How does a small protein get a grip on a stretch of surface where oily side chains sit among charged ones? That was the problem posed by this site on phosphoglycolate phosphatase from Thermofilaceae: a strand and the loop after it, whose polar groups need new partners if they give up their water.

The target sequence: MLLIVVDYDGTLAEENHPVRYEVAQSVMTLKQKHGFKLILATARPLSDIERFVEASLFDALVLELGSVLFFPPSDLILFRPKWWNTFIEEVSRVVPRVNLGEVLYYFDQDNISLAQHVLLNKQSEYSVEMKKVGSRTHVFAPRGLDKGVGVSRLLQVTGWDAKNMVAIGDSASDIPMFRIARFKVAVANADQKLKEMADYVTNRPYGEGVVEGLQKILGEPK

The starting minibinder, 65 residues long: MKTFTLESKPFIDENGDKWIEYDLSVVDDDDPDIIEIMRGYLLEDATEEAVKELEKKLLEFIKRN

Here is the predicted structure of the unmutated complex.
Amino acid sequence: MLLIVVDYDGTLAEENHPVRYEVAQSVMTLKQKHGFKLILATARPLSDIERFVEASLFDALVLELGSVLFFPPSDLILFRPKWWNTFIEEVSRVVPRVNLGEVLYYFDQDNISLAQHVLLNKQSEYSVEMKKVGSRTHVFAPRGLDKGVGVSRLLQVTGWDAKNMVAIGDSASDIPMFRIARFKVAVANADQKLKEMADYVTNRPYGEGVVEGLQKILGEPK
Amino acid sequence: MKTFTLESKPFIDENGDKWIEYDLSVVDDDDPDIIEIMRGYLLEDATEEAVKELEKKLLEFIKRN
């Protein structure tokens, strides 16, 4: 069984844009024809992803950097520190948020200095870190999360065989899942560092690049 | 030692349908910092088949942990 893990922002679509209809249709057609499992890996919560793409396109979603696993249409598994709700209550009084996931706390870059100050006062009580996850967006997250940890959690929960897993990405945030993957695809718009790790670099950017990468792996004519 | 806790709460969706949300949690006494939670849903008037499907998922979660 072939597993294909794909990033969303900058990979399946441009950041903050819905997936293009033709891309989604091509991916679905290839998935049905070849029977691979498609996995999304993202820092975003489910509610954000559902604004951009039908979750049912995927066999599993690794959300919030692995704090949440979602198996369409309804099955959800959360990994939450015992102290997380207390932490969220405390930081909500000080750091304005742009969103709250099941686990991650999302805030704008204008609040980085305030967030850093809050963390310095709380780092002895909570194993929490601040991470950049978008062009302006940062999170408070349990320490040690990345897309690689998230994918590893998914593999443990499902027992899916990752021997021939493929990862498709565009940026440094995808490096952790590249390290797990057997075959690494970087889209045309990807960071140079990620391209240097890739086994295949597509000619097309974003979602068209994802389709191209899938066709390459599956031995399909262009 | 692992401790399993099952919690539930009712809610009403946008269409007026009445649901029960279930959270099955596990905490390992040897590693108590992370709670793993499986969340499931049933309509309040769920079919026998839907109830059996949720029961199967709950049992699989317990077996895996």

All structures and binding outcomes here were computed, and none was checked by experiment.

In the starting model, the binder's third strand lay alongside the target's strand, with binder Asp33, Ile35, Ile37 and Arg39 making backbone hydrogen bonds to target Lys82, Arg80, Leu78 and Leu76, respectively. Arg39 also formed a salt bridge with target Glu102. From the binder's helix, Lys57 paired with target Asp75 and Arg64 rested on target Val157. Each variant was made from the best design so far, the baseline.

I34K+R64A was predicted to impair binding. Binder Ile34 had lain against target Phe79 and Pro81, and lysine held neither, while alanine at 64 lost target Val157. The binder also took up a different pose. Lost nonpolar contact was a plausible cause, though either mutation could have been responsible.

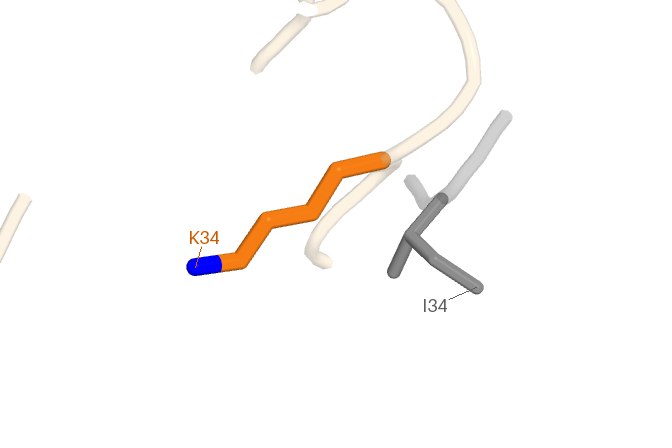
I34K, with the old binder laid onto the new pose, the old side chain gray and the new one orange; target residues, blue in close-ups, are too distant to appear here. Only one of the repeated predictions is pictured each time, with dashes for its possible hydrogen bonds; the text goes by what most predictions agree on, which may be fewer bonds.

With E36R+M38G+L42I+R64K, predicted affinity fell sharply. Binder Glu36 had touched target Ile77 and Phe79, but arginine kept only Phe79, and Lys64 merely grazed target Val157. Position 38 remained marginal and position 42 stayed off the interface. Glycine may have loosened the pairing strand, but its effect could not be separated from the rest.

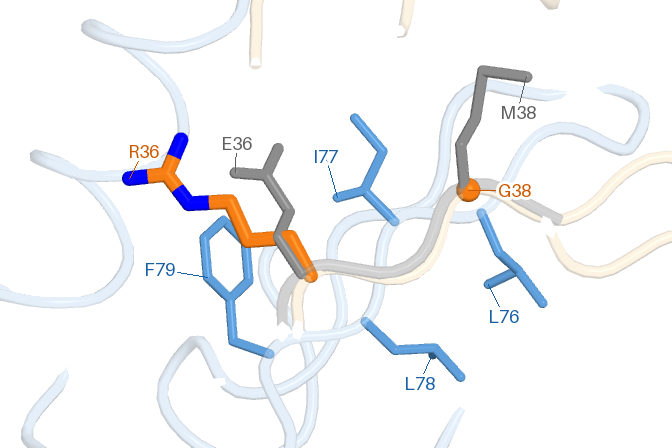
E36R and M38G beside target Leu76, Ile77, Leu78 and Phe79.

I12E+L43P left the modelled interaction about as strong as before, and the baseline stayed. Neither binder position had a lasting hold on the target. Elsewhere, binder Arg39 was no longer near the like charge of target Arg80, and binder Lys57 lost its packing against target Asp75, changes that may have offset each other.

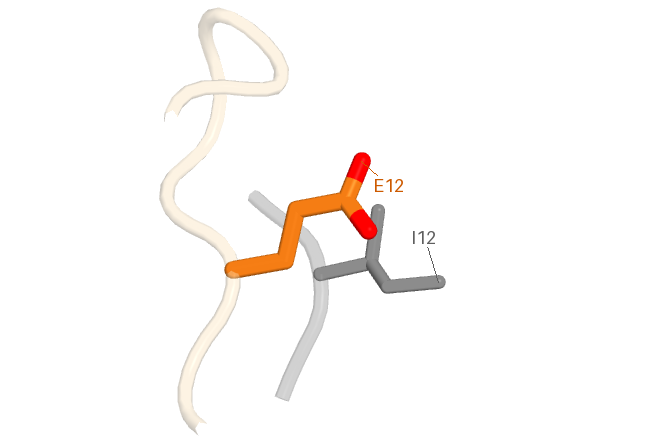
I12E, with no target residue near enough to draw.

D31E+M38F+L42V+A46G was predicted to stabilize the complex and became the baseline. Binder Met38 had only brushed target Leu76 and Ile77, whereas phenylalanine settled against target Asp75. The other mutated positions had no steady partner before or after. The broad, rigid ring offered the most visible explanation, but it was never introduced alone.

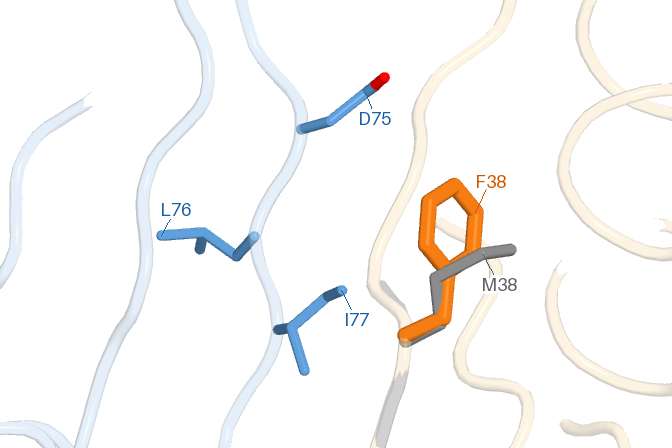
M38F with target Asp75, Leu76 and Ile77.

The modelled interaction got much weaker with K57E+R64W. Binder Lys57 had formed a salt bridge with target Asp75, and Arg64 had leaned on target Val157; now the binder could not be placed reliably. Glutamate would set one negative charge against another, a likely penalty, although the bulky tryptophan may have contributed.

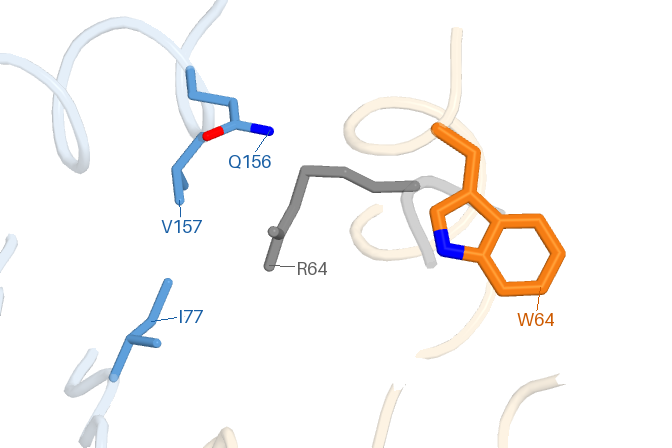
R64W with target Ile77, Gln156 and Val157.

I35F+E36A+R39S+K57L was predicted to destabilize the complex severely. The binder sat differently, and none of the mutated residues kept a steady contact. Their backbone bonds to target Arg80 and Leu76 went, as did packing on Ile77 and Phe79 and the salt bridges to Glu102 and Asp75. Serine and leucine cannot replace those charge pairs, which may have helped hold the strand in place.

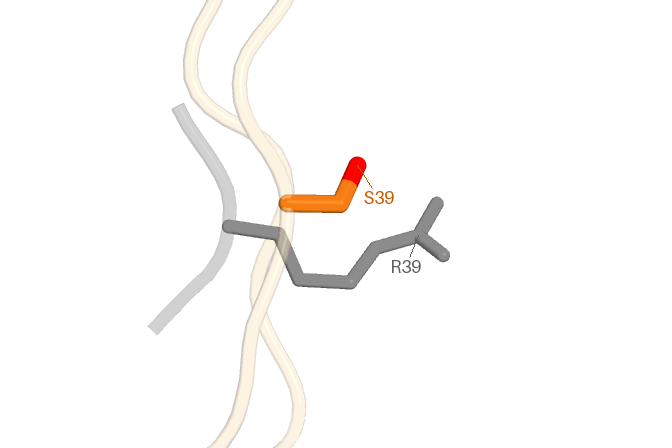
R39S, with the old binder laid onto the new pose and no target residue within drawing range.

For V27Y+Y41H, predicted affinity dropped steeply. Val27, on the binder's second strand, had nestled against target Lys82, which the larger tyrosine scarcely touched. Binder position 41 skimmed target Ser74 with either ring. So small a contact change did not fully explain so large a loss.

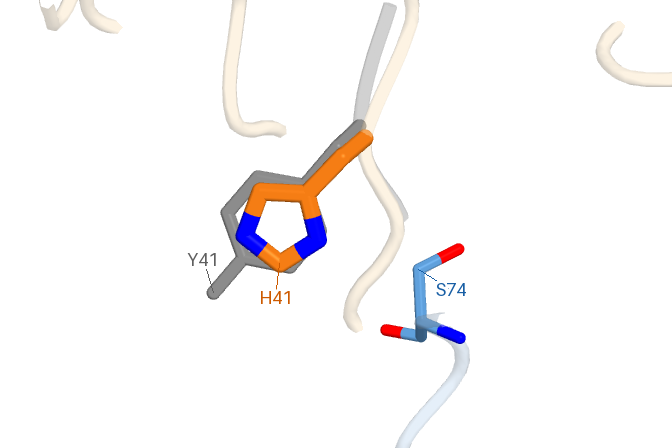
Y41H near target Ser74.

D23E+L43P was predicted to improve binding, and both mutations were carried forward. Neither binder position engaged the target steadily before or after, so the contacts gave no explanation. L43P had already appeared in a neutral variant, which hinted at a role for Glu23, but the surrounding sequence had since changed.

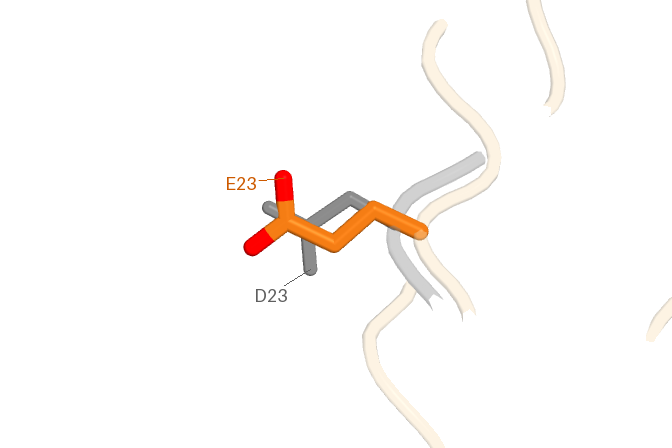
D23E, with no target residue close enough to show.

D33K+K57A made the modelled interaction far weaker, leaving no trustworthy placement of the binder. Binder Asp33 had bonded through its backbone to target Lys82, and a lysine there would bring like charges together. Alanine at 57 removed the side chain that paired with target Asp75. Either electrostatic change could have mattered.

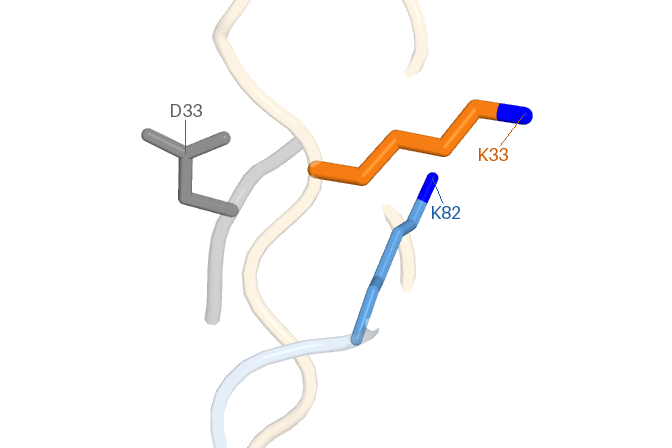
D33K near target Lys82, with the variant laid onto the earlier design's pose.

Predicted affinity fell with I35L+F38L. Binder Leu35 kept the backbone bond to target Arg80 but lost isoleucine's contact with Lys82, while Leu38 touched target Ile77 in place of Asp75. Isoleucine branches next to the backbone and favors strands more than leucine does, so shape may have counted here, as may the loss of the aromatic ring.

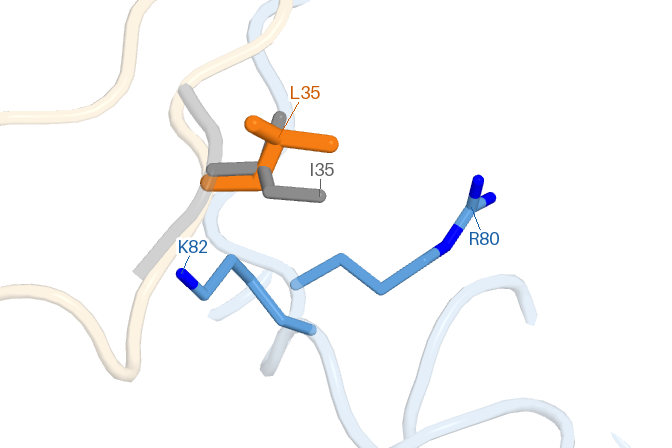
I35L with target Arg80 and Lys82.

Predicted affinity rose with E36R+G40E, which became the baseline. Binder Arg36 kept target Ile77 and let go of Phe79. Glu40 formed a hydrogen bond to target Ser74, where glycine had only brushed Asp75.

The pose also shifted, and the strand pairing slid by two residues. Binder Asp33 took over the backbone bond to target Arg80, lay against Pro81 and bonded to the backbone of Lys82. Binder Ile35, Ile37 and Arg39 now paired with target Leu78, Leu76 and Ser74. Binder Ile34 lost target Pro81, and Arg64 became the salt-bridge partner of target Asp75. E36R had earlier been part of a much poorer variant, so arginine was no guarantee; replacing a flexible glycine with a hydrogen-bonding side chain may have favored the new alignment.

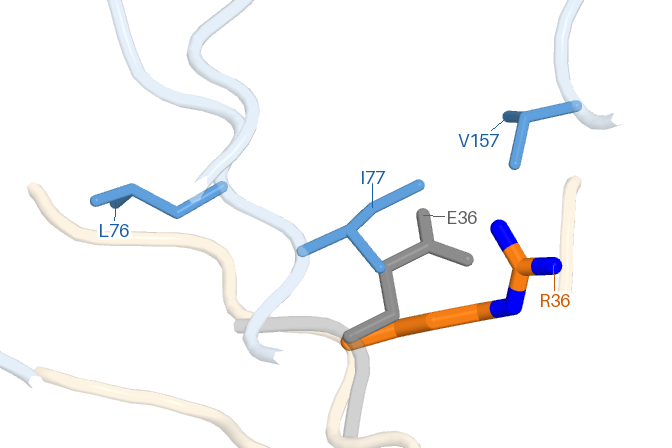
E36R with target Leu76, Ile77 and Val157, the old binder laid onto the new pose.

I37Y+F38Y was predicted to destabilize the complex. Binder Tyr37 preserved the contacts with target Leu76 and Leu78, and Tyr38 still lay against target Ser74. The losses were nearby: binder Ile35 came off the side chains of target Leu78 and Arg80, and Glu40 lost its bond to Ser74. Accommodating the larger residues may have disturbed their neighbors.

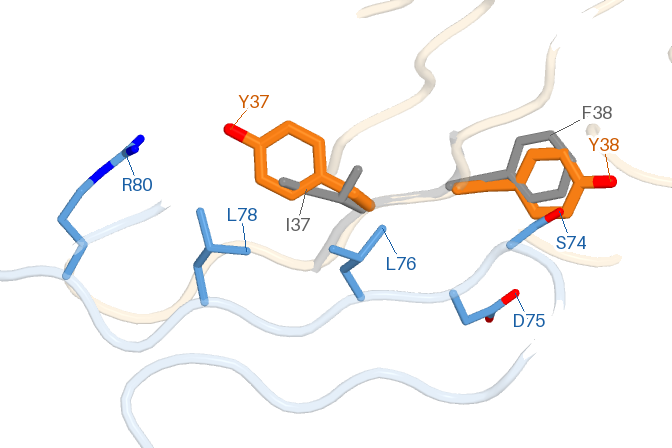
I37Y and F38Y among target Ser74, Asp75, Leu76, Leu78 and Arg80.

I34M+I35Y+R36F+R64Y brought a large fall in predicted affinity. The mutated strand residues kept their partners, and Met34 added target Ile77. However, Tyr64 lost the salt bridge to target Asp75, and binder Arg39 lost its backbone bond to target Ser74 and its packing on Leu76. Binder Phe38 moved from Ser74 to Asp75, and Lys57 paired with Asp75 again, apparently without making up the difference.

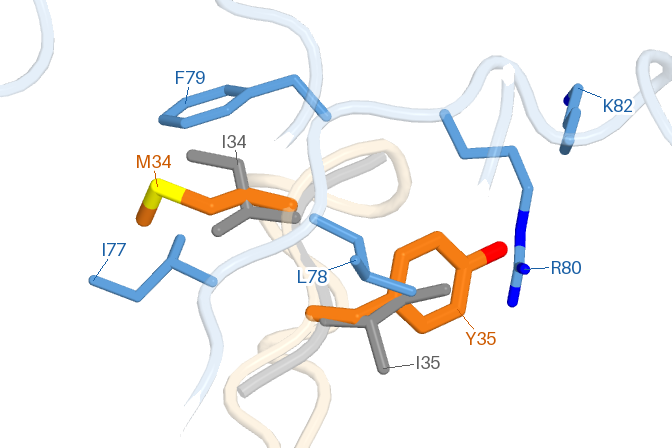
I35Y and I34M with target Ile77, Leu78, Phe79, Arg80 and Lys82.

P32G+I34M+I37G+R39E was predicted to impair binding greatly, and no dependable pose emerged. Binder Pro32 and Ile34 had rested on target Lys82 and Phe79. Glycine at 37 removed the side chain covering target Leu76 and Leu78, and glutamate at 39 reversed the charge facing target Glu102. Repulsion, lost packing and a floppier backbone were all plausible contributors.

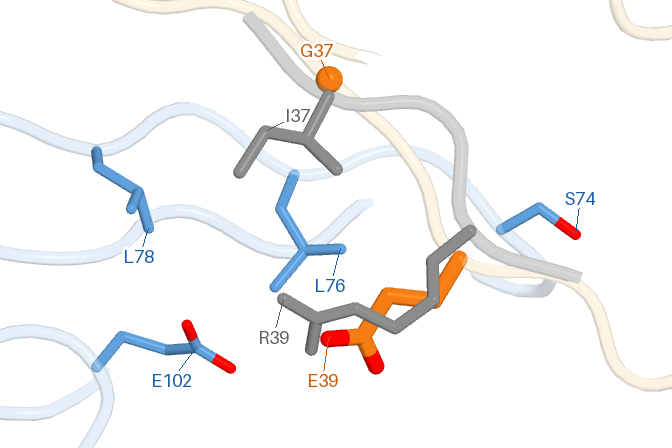
R39E and I37G with target Ser74, Leu76, Leu78 and Glu102, the variant laid onto the earlier design's pose.

The modelled interaction weakened with P32Y+I35M. Binder Tyr32 still touched target Lys82, and Met35 kept its backbone bond and packing with target Leu78 but lost Arg80. As with leucine earlier, replacing Ile35 came with a lost side-chain contact, though giving up proline's stiffness in the loop could also have hurt.

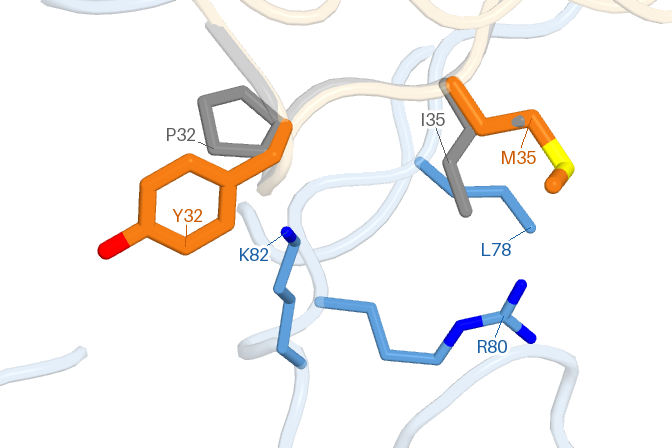
I35M and P32Y beside target Leu78, Arg80 and Lys82.

I34M+F61M was predicted to destabilize the complex substantially. Binder Met34 reached target Ile77 as well as Phe79, and position 61 stayed at the fringe of target Asp75. Yet binder Arg64 lost its salt bridge to that aspartate. Phe61 may have helped position the helix, but I34M appeared only in much poorer variants and could not be cleared.

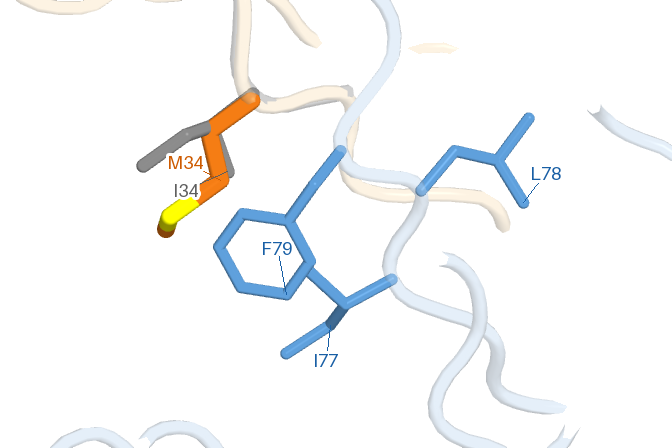
I34M with target Ile77, Leu78 and Phe79.

Predicted affinity held roughly steady with D33E+E40T, and the baseline was retained. Binder Glu33 preserved aspartate's contacts and added packing against target Lys82, while Thr40 gave up the hydrogen bond to target Ser74. A gain at one end of the strand may have balanced a loss at the other, or neither mattered much.

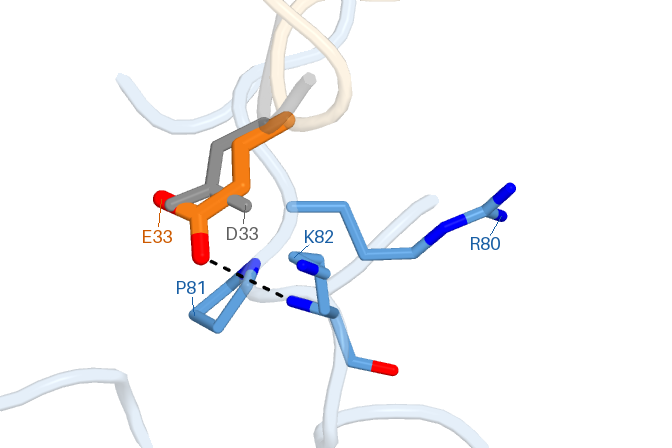
D33E beside target Arg80, Pro81 and Lys82.

With P32E+I34A+R39Q+F61E, the modelled interaction became much weaker and the binder's placement uncertain. Pro32 had lain against target Lys82, alanine removed most of the side chain that met target Phe79, and neutral glutamine could not form the salt bridge to target Glu102. Glu61 would also put an acid near target Asp75. The losses could not be apportioned.

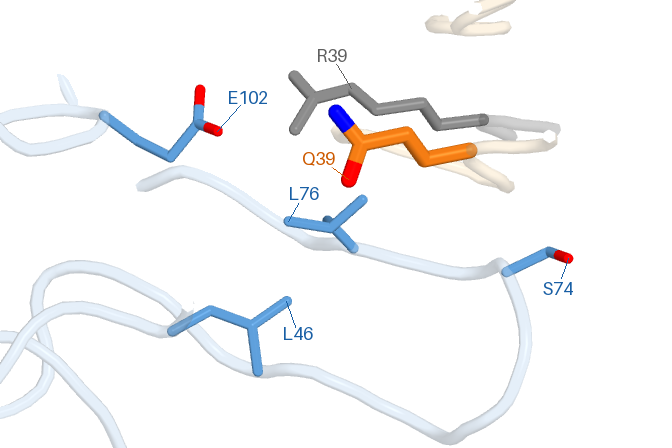
R39Q with target Leu46, Ser74, Leu76 and Glu102, the variant laid onto the earlier design's pose.

The best design overall was therefore the one produced by E36R+G40E. It carried D23E+D31E+E36R+M38F+G40E+L42V+L43P+A46G, its interface was modelled with confidence, and it was predicted to bind far better than the start.

Its sequence: MKTFTLESKPFIDENGDKWIEYELSVVDDDEPDIIRIFREYVPEDGTEEAVKELEKKLLEFIKRN

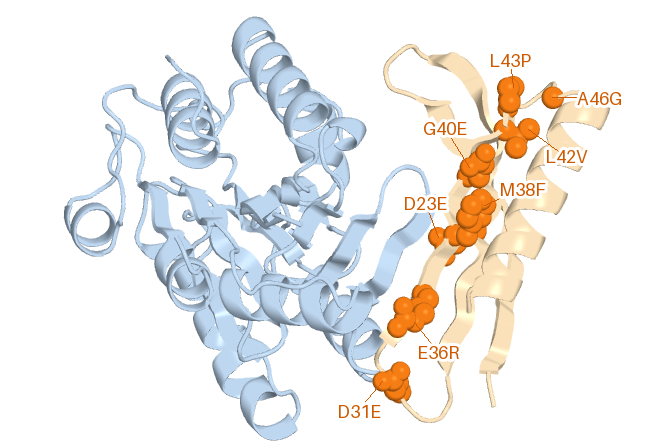
The whole final complex, with the target pale blue, the binder pale orange and the side chains that differ from the start as orange spheres.

What did this target want? The predictions favored a binder strand paired backbone to backbone with its own, through binder positions 33, 35, 37 and 39 opposite target Arg80, Leu78, Leu76 and Ser74. They favored isoleucine at binder 34, 35 and 37, covering target Phe79, Leu78 and Leu76, with Arg36 against target Ile77 and Phe38 against Ser74. Around that center they favored complementary charges, binder Arg39 for target Glu102 and a basic helix residue for target Asp75, supplied in the final pose by Arg64. At the ends, binder Pro32 and either acid at 33 suited the target's loop, and Glu40 offered target Ser74 a hydrogen bond that appeared dispensable.

Because mutations always came in groups, these preferences remained inferences. The predictions went against variants that neutralized or reversed those basic residues, put glycine into the pairing strand, replaced binder Val27 or Phe61, or traded the interface isoleucines for other shapes, even when the new side chain touched more of the target.